Substitutions in a minibinder against a ThsB TIR-like protein

The starting design is a 65-residue minibinder that lays two helices and its N-terminal loop against the Thoeris protein ThsB TIR-like domain-containing protein of Mycoplasmopsis columbina SF7.

Target sequence: MSKTKYFLSYSHEHENKDKIQKIQETMKNWGHAINLSEREDKSKYNDETIWNYLKERISDSSLTILLYSEDLEERNKYKIEPSNNFRNSGWIYNEISASLRDWKDNRINALICVIDEKIENDFFYHDTIRTYKLPQILYKNEEYIVFAKYSKFINDNNYLDEKIKEALKNRKEQIEKNKFNINYELHRKRW

Starting binder: KRIKKEDAKTKQSYIIYLLDNALYSVRKLQYYYIDNGMDGSIEGKILIEIFDILEKALEEAIKNE

A model of the two together, with the target as the first chain:
């Protein structure tokens, strides 16, 4: 069985470390994934070098997993613009945009947006995600992106399997049928 | 994602469904204003307030379910 190469997109705030480790353990225990997300001393690179690095890492994967953490929601709630400074939410926007971009030699990535358990109840009504509360790039691509509750993603093997398979199916249908209206450069305007 | 009408089986969940869909319509309009450089207009600022009021109404409706 072929393995799925994946890239983790997350805020490097200290409070997210344990959640990221649990996601990595969950993906390892799923047994069909290869983690491309290790090692990230990005502070020494200029913006052009960092962008090329992200393009290479994302182009080498077929799946991006985003942790939409409480600190990212705080930035979204106060409409703080993405920063071009290496370690801020602007990097995550670039990672999402790069994941949704259709590359000549490596097609669009599947994208799973995992909602932090601390804010799950703010974003889900039962099993339905309220995407109007999310950043524009996630909202406008809501039909392509698969959204998941962190608590179920790490604790329920059937839920995990269903989410990954749905995300990979969406990717396949986009590549083969151009099924979705993908919007990867939306964060040009203030707000 | 929009709540579906067929999933709104009670009076309270129907209210939630309607408020949820209204919020999607307002957010869509807000982004149209942003995309066209109109978000600083009086109308654009009013849309922010409308969204906030509707969101509070929805949150209260969910609490009452």
């Amino acid at each position: 069985m072929s393995k799925t190469k994946y890239f983790l997109s997350y805020s490097h705030e200290h409070e997210n470390k344990d959640k990221i480790q649990k996601i990595q353990e969950t993906m390892k225990n799923w047994g069909h994934a290869i983690n491309l997300s290790e090692r990230e001393d990005k502070s020494k690179y200029n913006d052009e070098t960092i962008w090329n690095y992200l393009k290479e890492r994302i182009s080498d994967s077929s799946l991006t997993i985003l942790l939409y953490s409480e600190d990212l929601e705080e930035r979204n709630k106060y409409k703080i613009e993405p920063s071009n400074n290496f370690r801020n939410s602007g990097w995550i926007y670039n990672e999402i945009s790069a994941s949704l971009r259709d590359w000549k030699d490596n097609r669009i990535n599947a994208l799973i947006c995992v909602i932090d358990e601390k804010i799950e109840n703010d974003f889900f009504y039962h099993d339905t995600i309220r995407t109007y509360k999310l950043p524009q790039i996630l909202y406008k691509n809501e039909e392509y992106i698969v959204f998941a509750k962190y608590s179920k993603f790490i604790n329920d093997n059937n839920y995990l399997d269903e989410k990954i398979k749905e995300a990979l199916k969406n990717r396949k249908e986009q590549i083969e049928k151009n099924k979705f209206n993908i919007n990867y450069e939306l964060h040009r305007k203030r707000w | 994602k929009r709540i579906k009408k067929e999933d709104a089986k009670t009076k309270q969940s129907y209210i939630i469904y309607l408020l949820d869909n209204a919020l999607y319509s307002v957010r869509k309009l807000q982004y149209y204003y942003i995309d066209n450089g109109m978000d600083g207009s009086i109308e654009g600022k009013i849309l922010i307030e409308i969204f906030d009021i509707l969101e509070k109404a929805l949150e209260e409706a969910i609490k009452n379910e």

All structures and outcomes here are computed predictions, untested in the lab. Residues numbered up to 65 below are the binder's, and higher numbers are the target's.

Binder K1 ties the N-terminus to target I129, T131 and E142. The first helix sets L23, Y24, R27 and Y31 against the surface around Y132 and Y139, while D35 pairs with K140. From the second helix, F51 meets Y132 and E55 pairs with K133. I3, I16, I62 and E65 gather around Y125. Each design is made from, and compared with, the best so far, called the template.

Y31F+E65D leaves the modelled interface about as good as before. In the first helix, F31 keeps Q136 and Y139 but trades K140 for I80. At the C-terminus, the shorter D65 still hydrogen-bonds to Y125 but no longer rests against it. Neither substitution is kept.

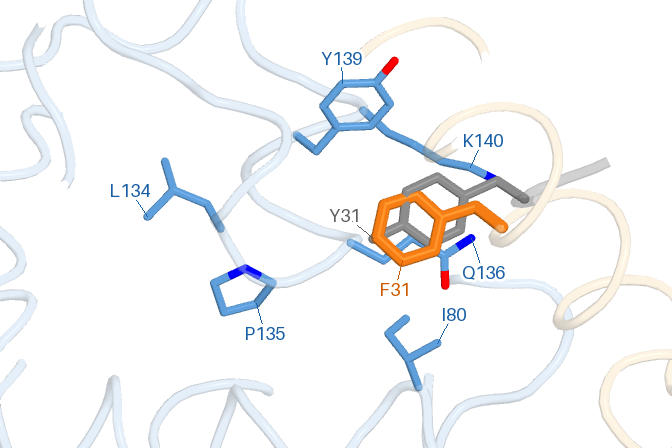
Y31F beside target Q136, Y139 and K140, with the old side chain gray, the new one orange and target residues blue. Here and below, any dashes link polar atoms that lie close in one sampled model; the description keeps to bonds found in a majority of the models.

With F51W, the calculation shows no real preference, so the template stays. The larger ring lies against Y132 as phenylalanine does, and Y24 exchanges its hydrogen bonds to the target backbone for one to E142. Extra aromatic bulk seems to offer little here.

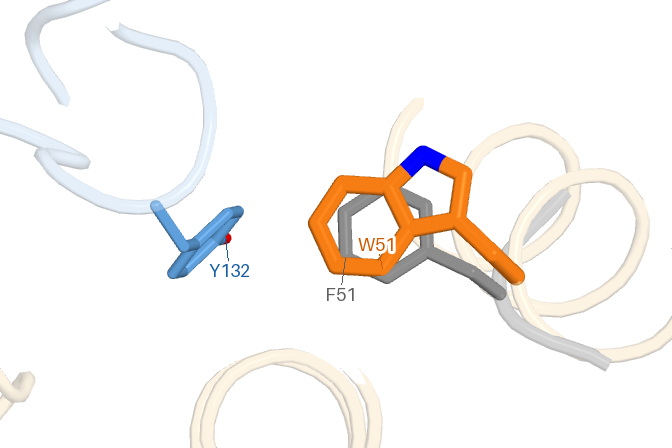
F51W next to target Y132.

Y31F alone is expected to enhance affinity and becomes the template. Without its hydroxyl, the ring leaves K140 but stays on Q136 and Y139, and binder E59 gains a salt bridge to R130. The site apparently suits a plain hydrophobic ring, and the comparison suggests that E65D cancelled this benefit earlier.

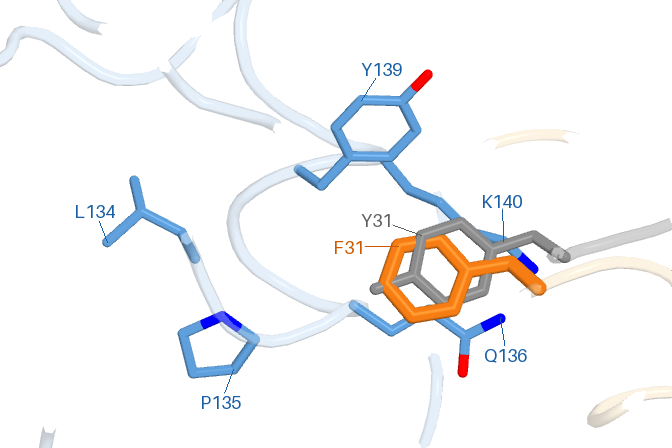
Y31F with target Q136, Y139 and K140.

D39E+E65D is disfavored by the calculation. In the loop between the helices, the longer E39 reaches R188 to form a salt bridge. However, D65 again gives up packing against Y125, and the E59 bridge to R130 disappears, losses that may outweigh the new pair.

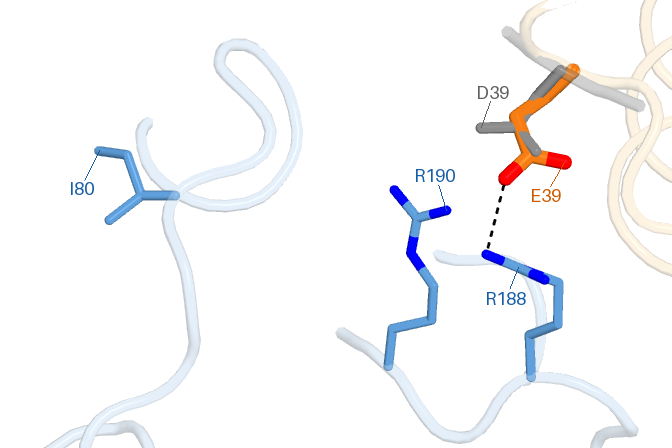
D39E near target I80, R188 and R190.

With R2F+D39E+L58A, the modelled interface improves, and all three are carried forward. F2 settles against Y132, where arginine had no lasting partner, and E39 now leans on I80. A58 removes a leucine that only grazed R130 and Y132, while binder D20 gains a salt bridge to R130. The added aromatic contact is a plausible contributor, but the credit cannot be divided.

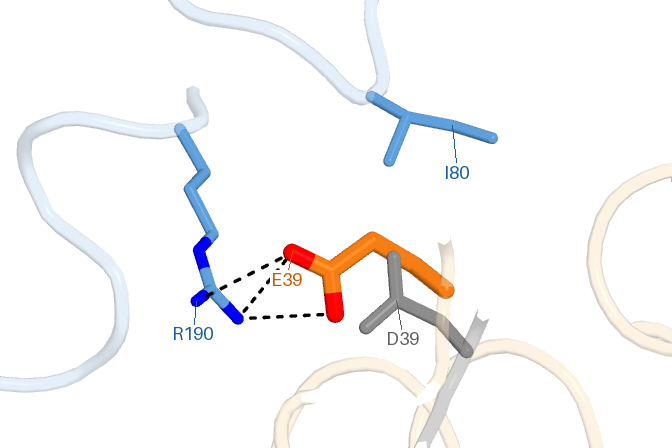
D39E alongside target I80 and R190.

R27E makes the modelled interaction much weaker. The first-helix arginine lay against Y132 and donated a hydrogen bond to its backbone. Glutamate cannot donate that bond and touches Y139 instead. The binder shifts and K1 loses its bonds to T131, so R27 probably helps hold the whole binder in register.

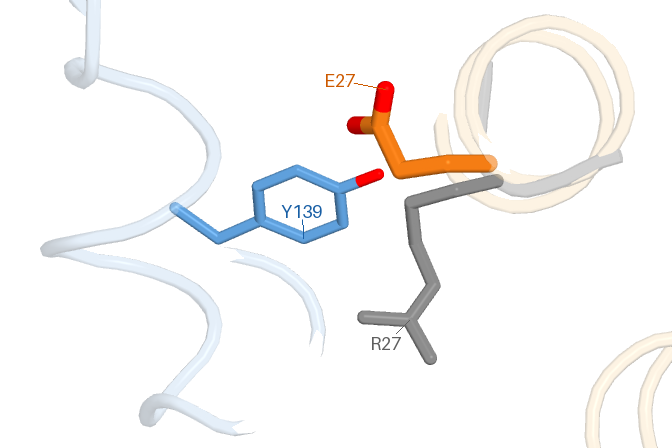
R27E and target Y139, with the old binder overlaid on the new pose.

K1V+R27M+E55H is far inferior by the score. V1 only brushes T131 and E142, where lysine was anchored by hydrogen bonds. M27 covers Y132 and Y139 without the backbone bond, and H55 replaces the K133 salt bridge with a hydrogen bond while touching Y132. The binder moves again, and any of these lost polar links could be responsible.

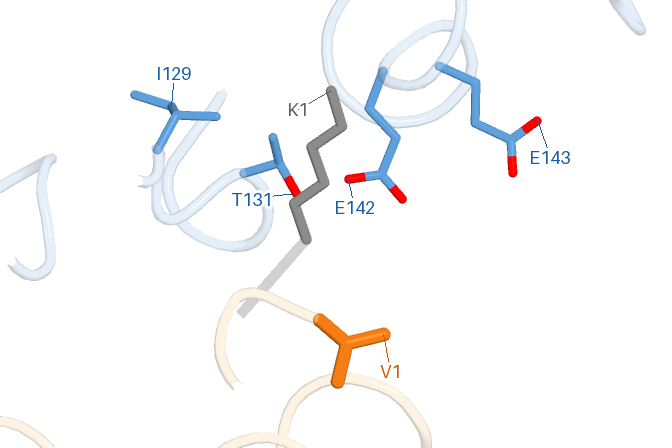
K1V near target I129, T131 and E142.

The calculation favors K28D+E59D, which becomes the template. K28 hardly reached Y139, whereas D28 sits against it and forms a hydrogen bond. On the second helix, E59 lay near the like-charged D122, but in the adjusted pose D59 bridges to both R130 and K133. Both aspartates look well matched to their neighbors, though neither is tested alone.

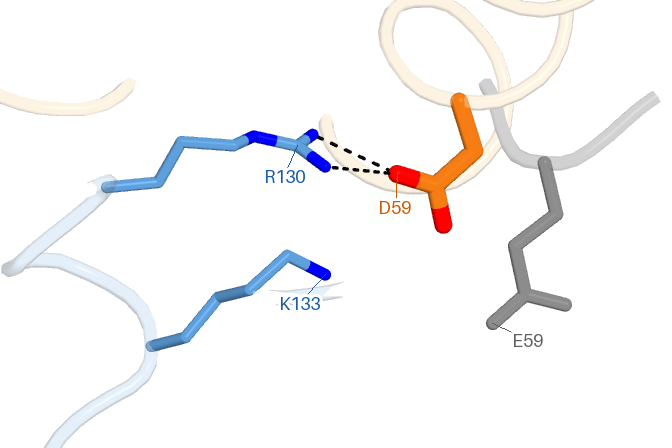
E59D with target R130 and K133.

K1L+E55D is expected to leave affinity about unchanged and is not adopted. Leucine preserves the main-chain hydrogen bonds to I129, T131 and E142, though it loses F147, which suggests that backbone placement matters more here than charge. D55 keeps the K133 bridge and adds R130, without a net benefit for the pair.

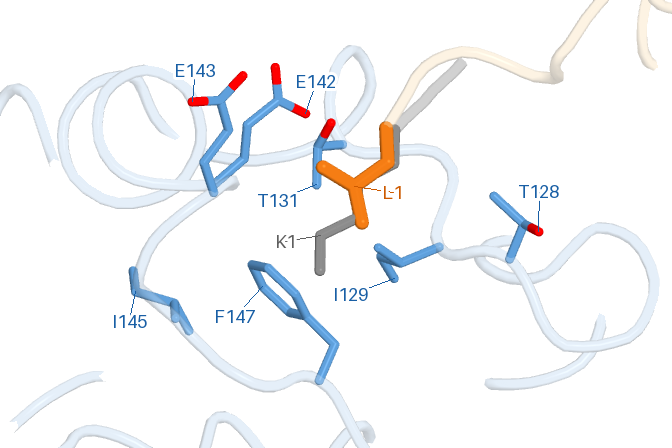
K1L among target I129, T131, E142 and F147.

Under F31Y+E55D+E65D, the modelled interface deteriorates sharply. Y31 regains K140, D55 pairs with R130 and K133, and this time D65 keeps both kinds of contact with Y125. Reversing the helpful Y31F may contribute, but the contacts do not explain so large a drop.

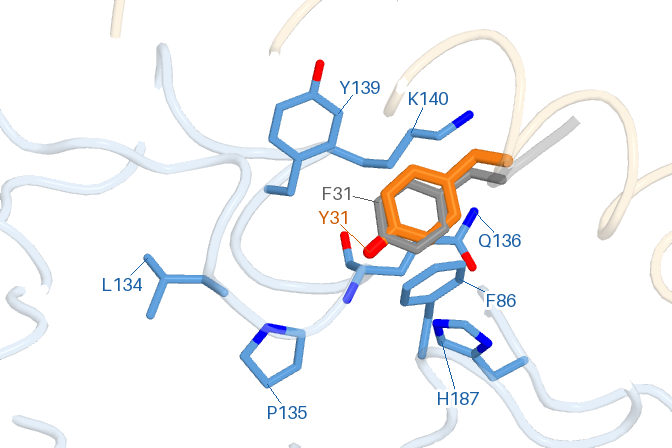
F31Y beside target Q136, Y139 and K140.

R27K comes out level with the template by the score and is not kept. Lysine still lies along Y132 and Y139, although the bond to the Y132 backbone goes and K1 loses contacts with I129 and T131. Set against R27E, this suggests that a long, positive side chain matters more than that particular bond.

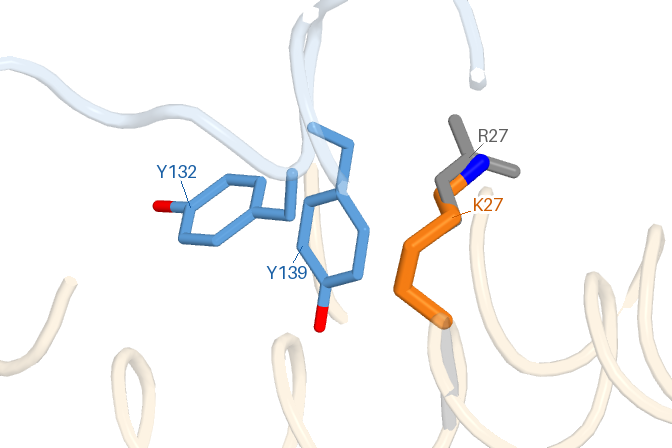
R27K against target Y132 and Y139.

I34M makes no appreciable difference to the modelled interaction, so isoleucine stays. I34 rests on R188 and R190 from the first helix, whereas methionine only skims them, along with Q136 and H187. That packing appears to be dispensable.

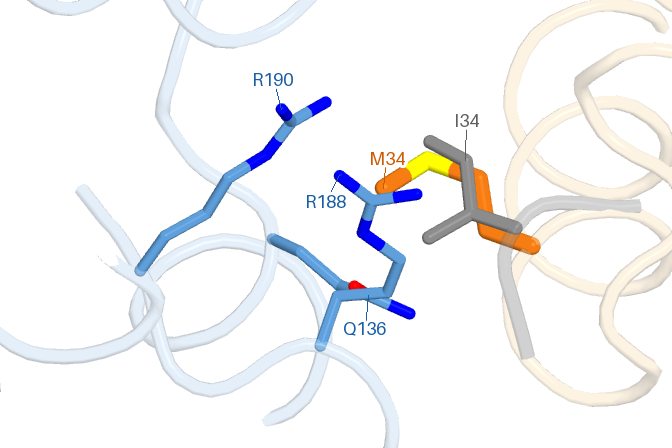
I34M near target Q136, R188 and R190.

D20N+L23F+Y24V is expected to reduce affinity greatly. All three new side chains touch Y132 from the first helix, and N20 hydrogen-bonds to it. But valine lacks the reach and hydroxyl of Y24, the links from that position to T131 and Y139 vanish, and K1 loosens too. Losing the tyrosine is the likeliest cause, although it is not isolated.

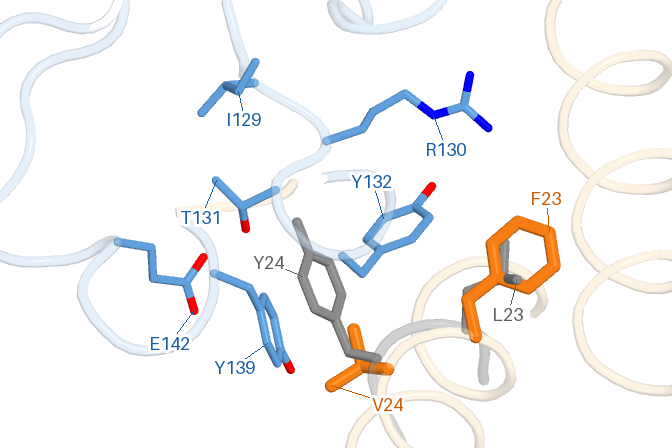
Y24V and L23F with target T131, Y132 and Y139.

The calculation strongly disfavors I34M+F51E+E65R. M34 again makes only glancing contact. E51 abandons Y132 for a salt bridge with K79, and R65 lets go of Y125. Because I34M alone is neutral, the damage probably comes from losing contact with one or both of these target tyrosines.

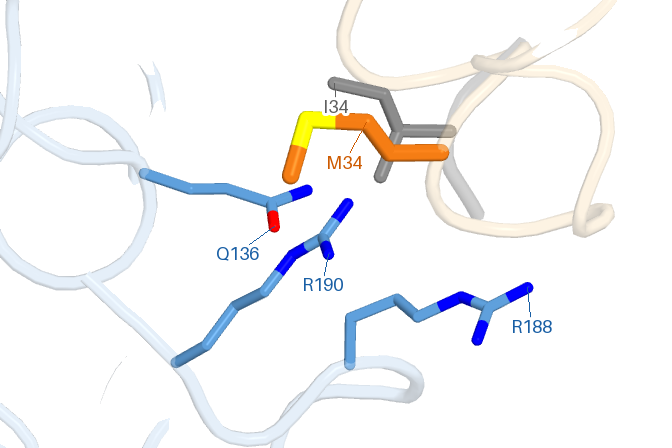
I34M alongside target Q136, R188 and R190.

With D20E+A58E+D59P, the modelled interaction gets much weaker. E20 and E58 each engage R130 and Y132, from positions that scarcely met the target before. Proline, however, removes the D59 bridges to R130 and K133 and may distort the second helix. Crowding two glutamates around one arginine could also carry a cost.

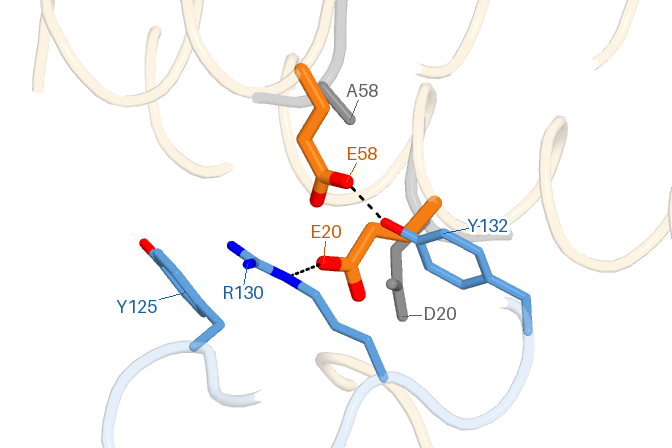
D20E and A58E near target Y125, R130 and Y132.

F2Y+E55D+I62L is inferior by the score. In the template's pose F2 only brushes T128, as does Y2, and D55 keeps the K133 salt bridge without the packing. L62 holds Y125 but loses R130, while Y24 and R27 each lose a contact with Y139. Several small losses of fit may be adding up.

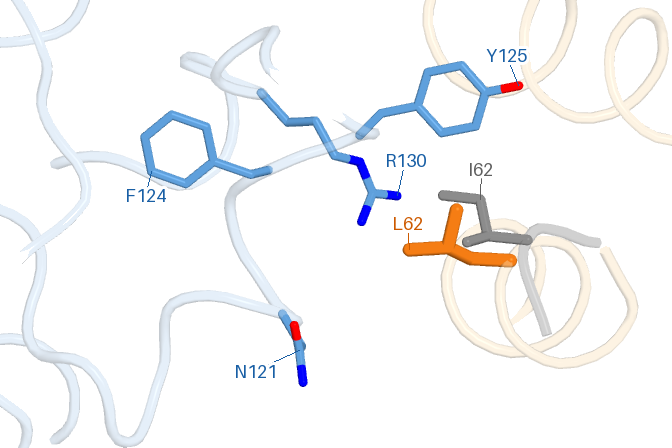
I62L beside target F124, Y125 and R130.

The best design overall carries R2F+K28D+Y31F+D39E+L58A+E59D. It is far superior to the start by the score, and its interface is predicted with confidence.

Final binder: KFIKKEDAKTKQSYIIYLLDNALYSVRDLQFYYIDNGMEGSIEGKILIEIFDILEKAADEAIKNE

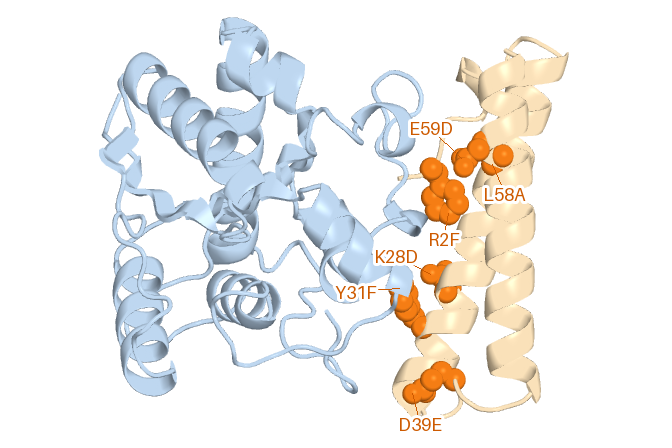
The final complex, with the target pale blue, the binder pale orange and side chains that differ from the start as orange spheres.

Against this target, the predictions favor a binder that covers Y125, Y132 and Y139 and offers acids to the basic residues nearby. On the first helix, that means tyrosine at 24 to reach T131, arginine or lysine at 27, and phenylalanine in preference to tyrosine at 31. They also favor an aromatic ring at 51 against Y132, and keeping I62 and E65 on Y125. Position 1 should keep its main chain bonded to the target, which lysine and leucine both allow.

Aspartates at 28 and 59 are favored as a pair, the first meeting Y139 and the second R130 and K133. D35, E39 and E55 complete the charge matching with K140, R188 and K133, respectively, though further salt bridges do not reliably help. The clearest thing to avoid is glutamate at 27. The predictions also argue against valine at 1 or 24, glutamate at 51, proline at 59, and aspartate or arginine at 65, with less certainty because each appears only alongside other substitutions.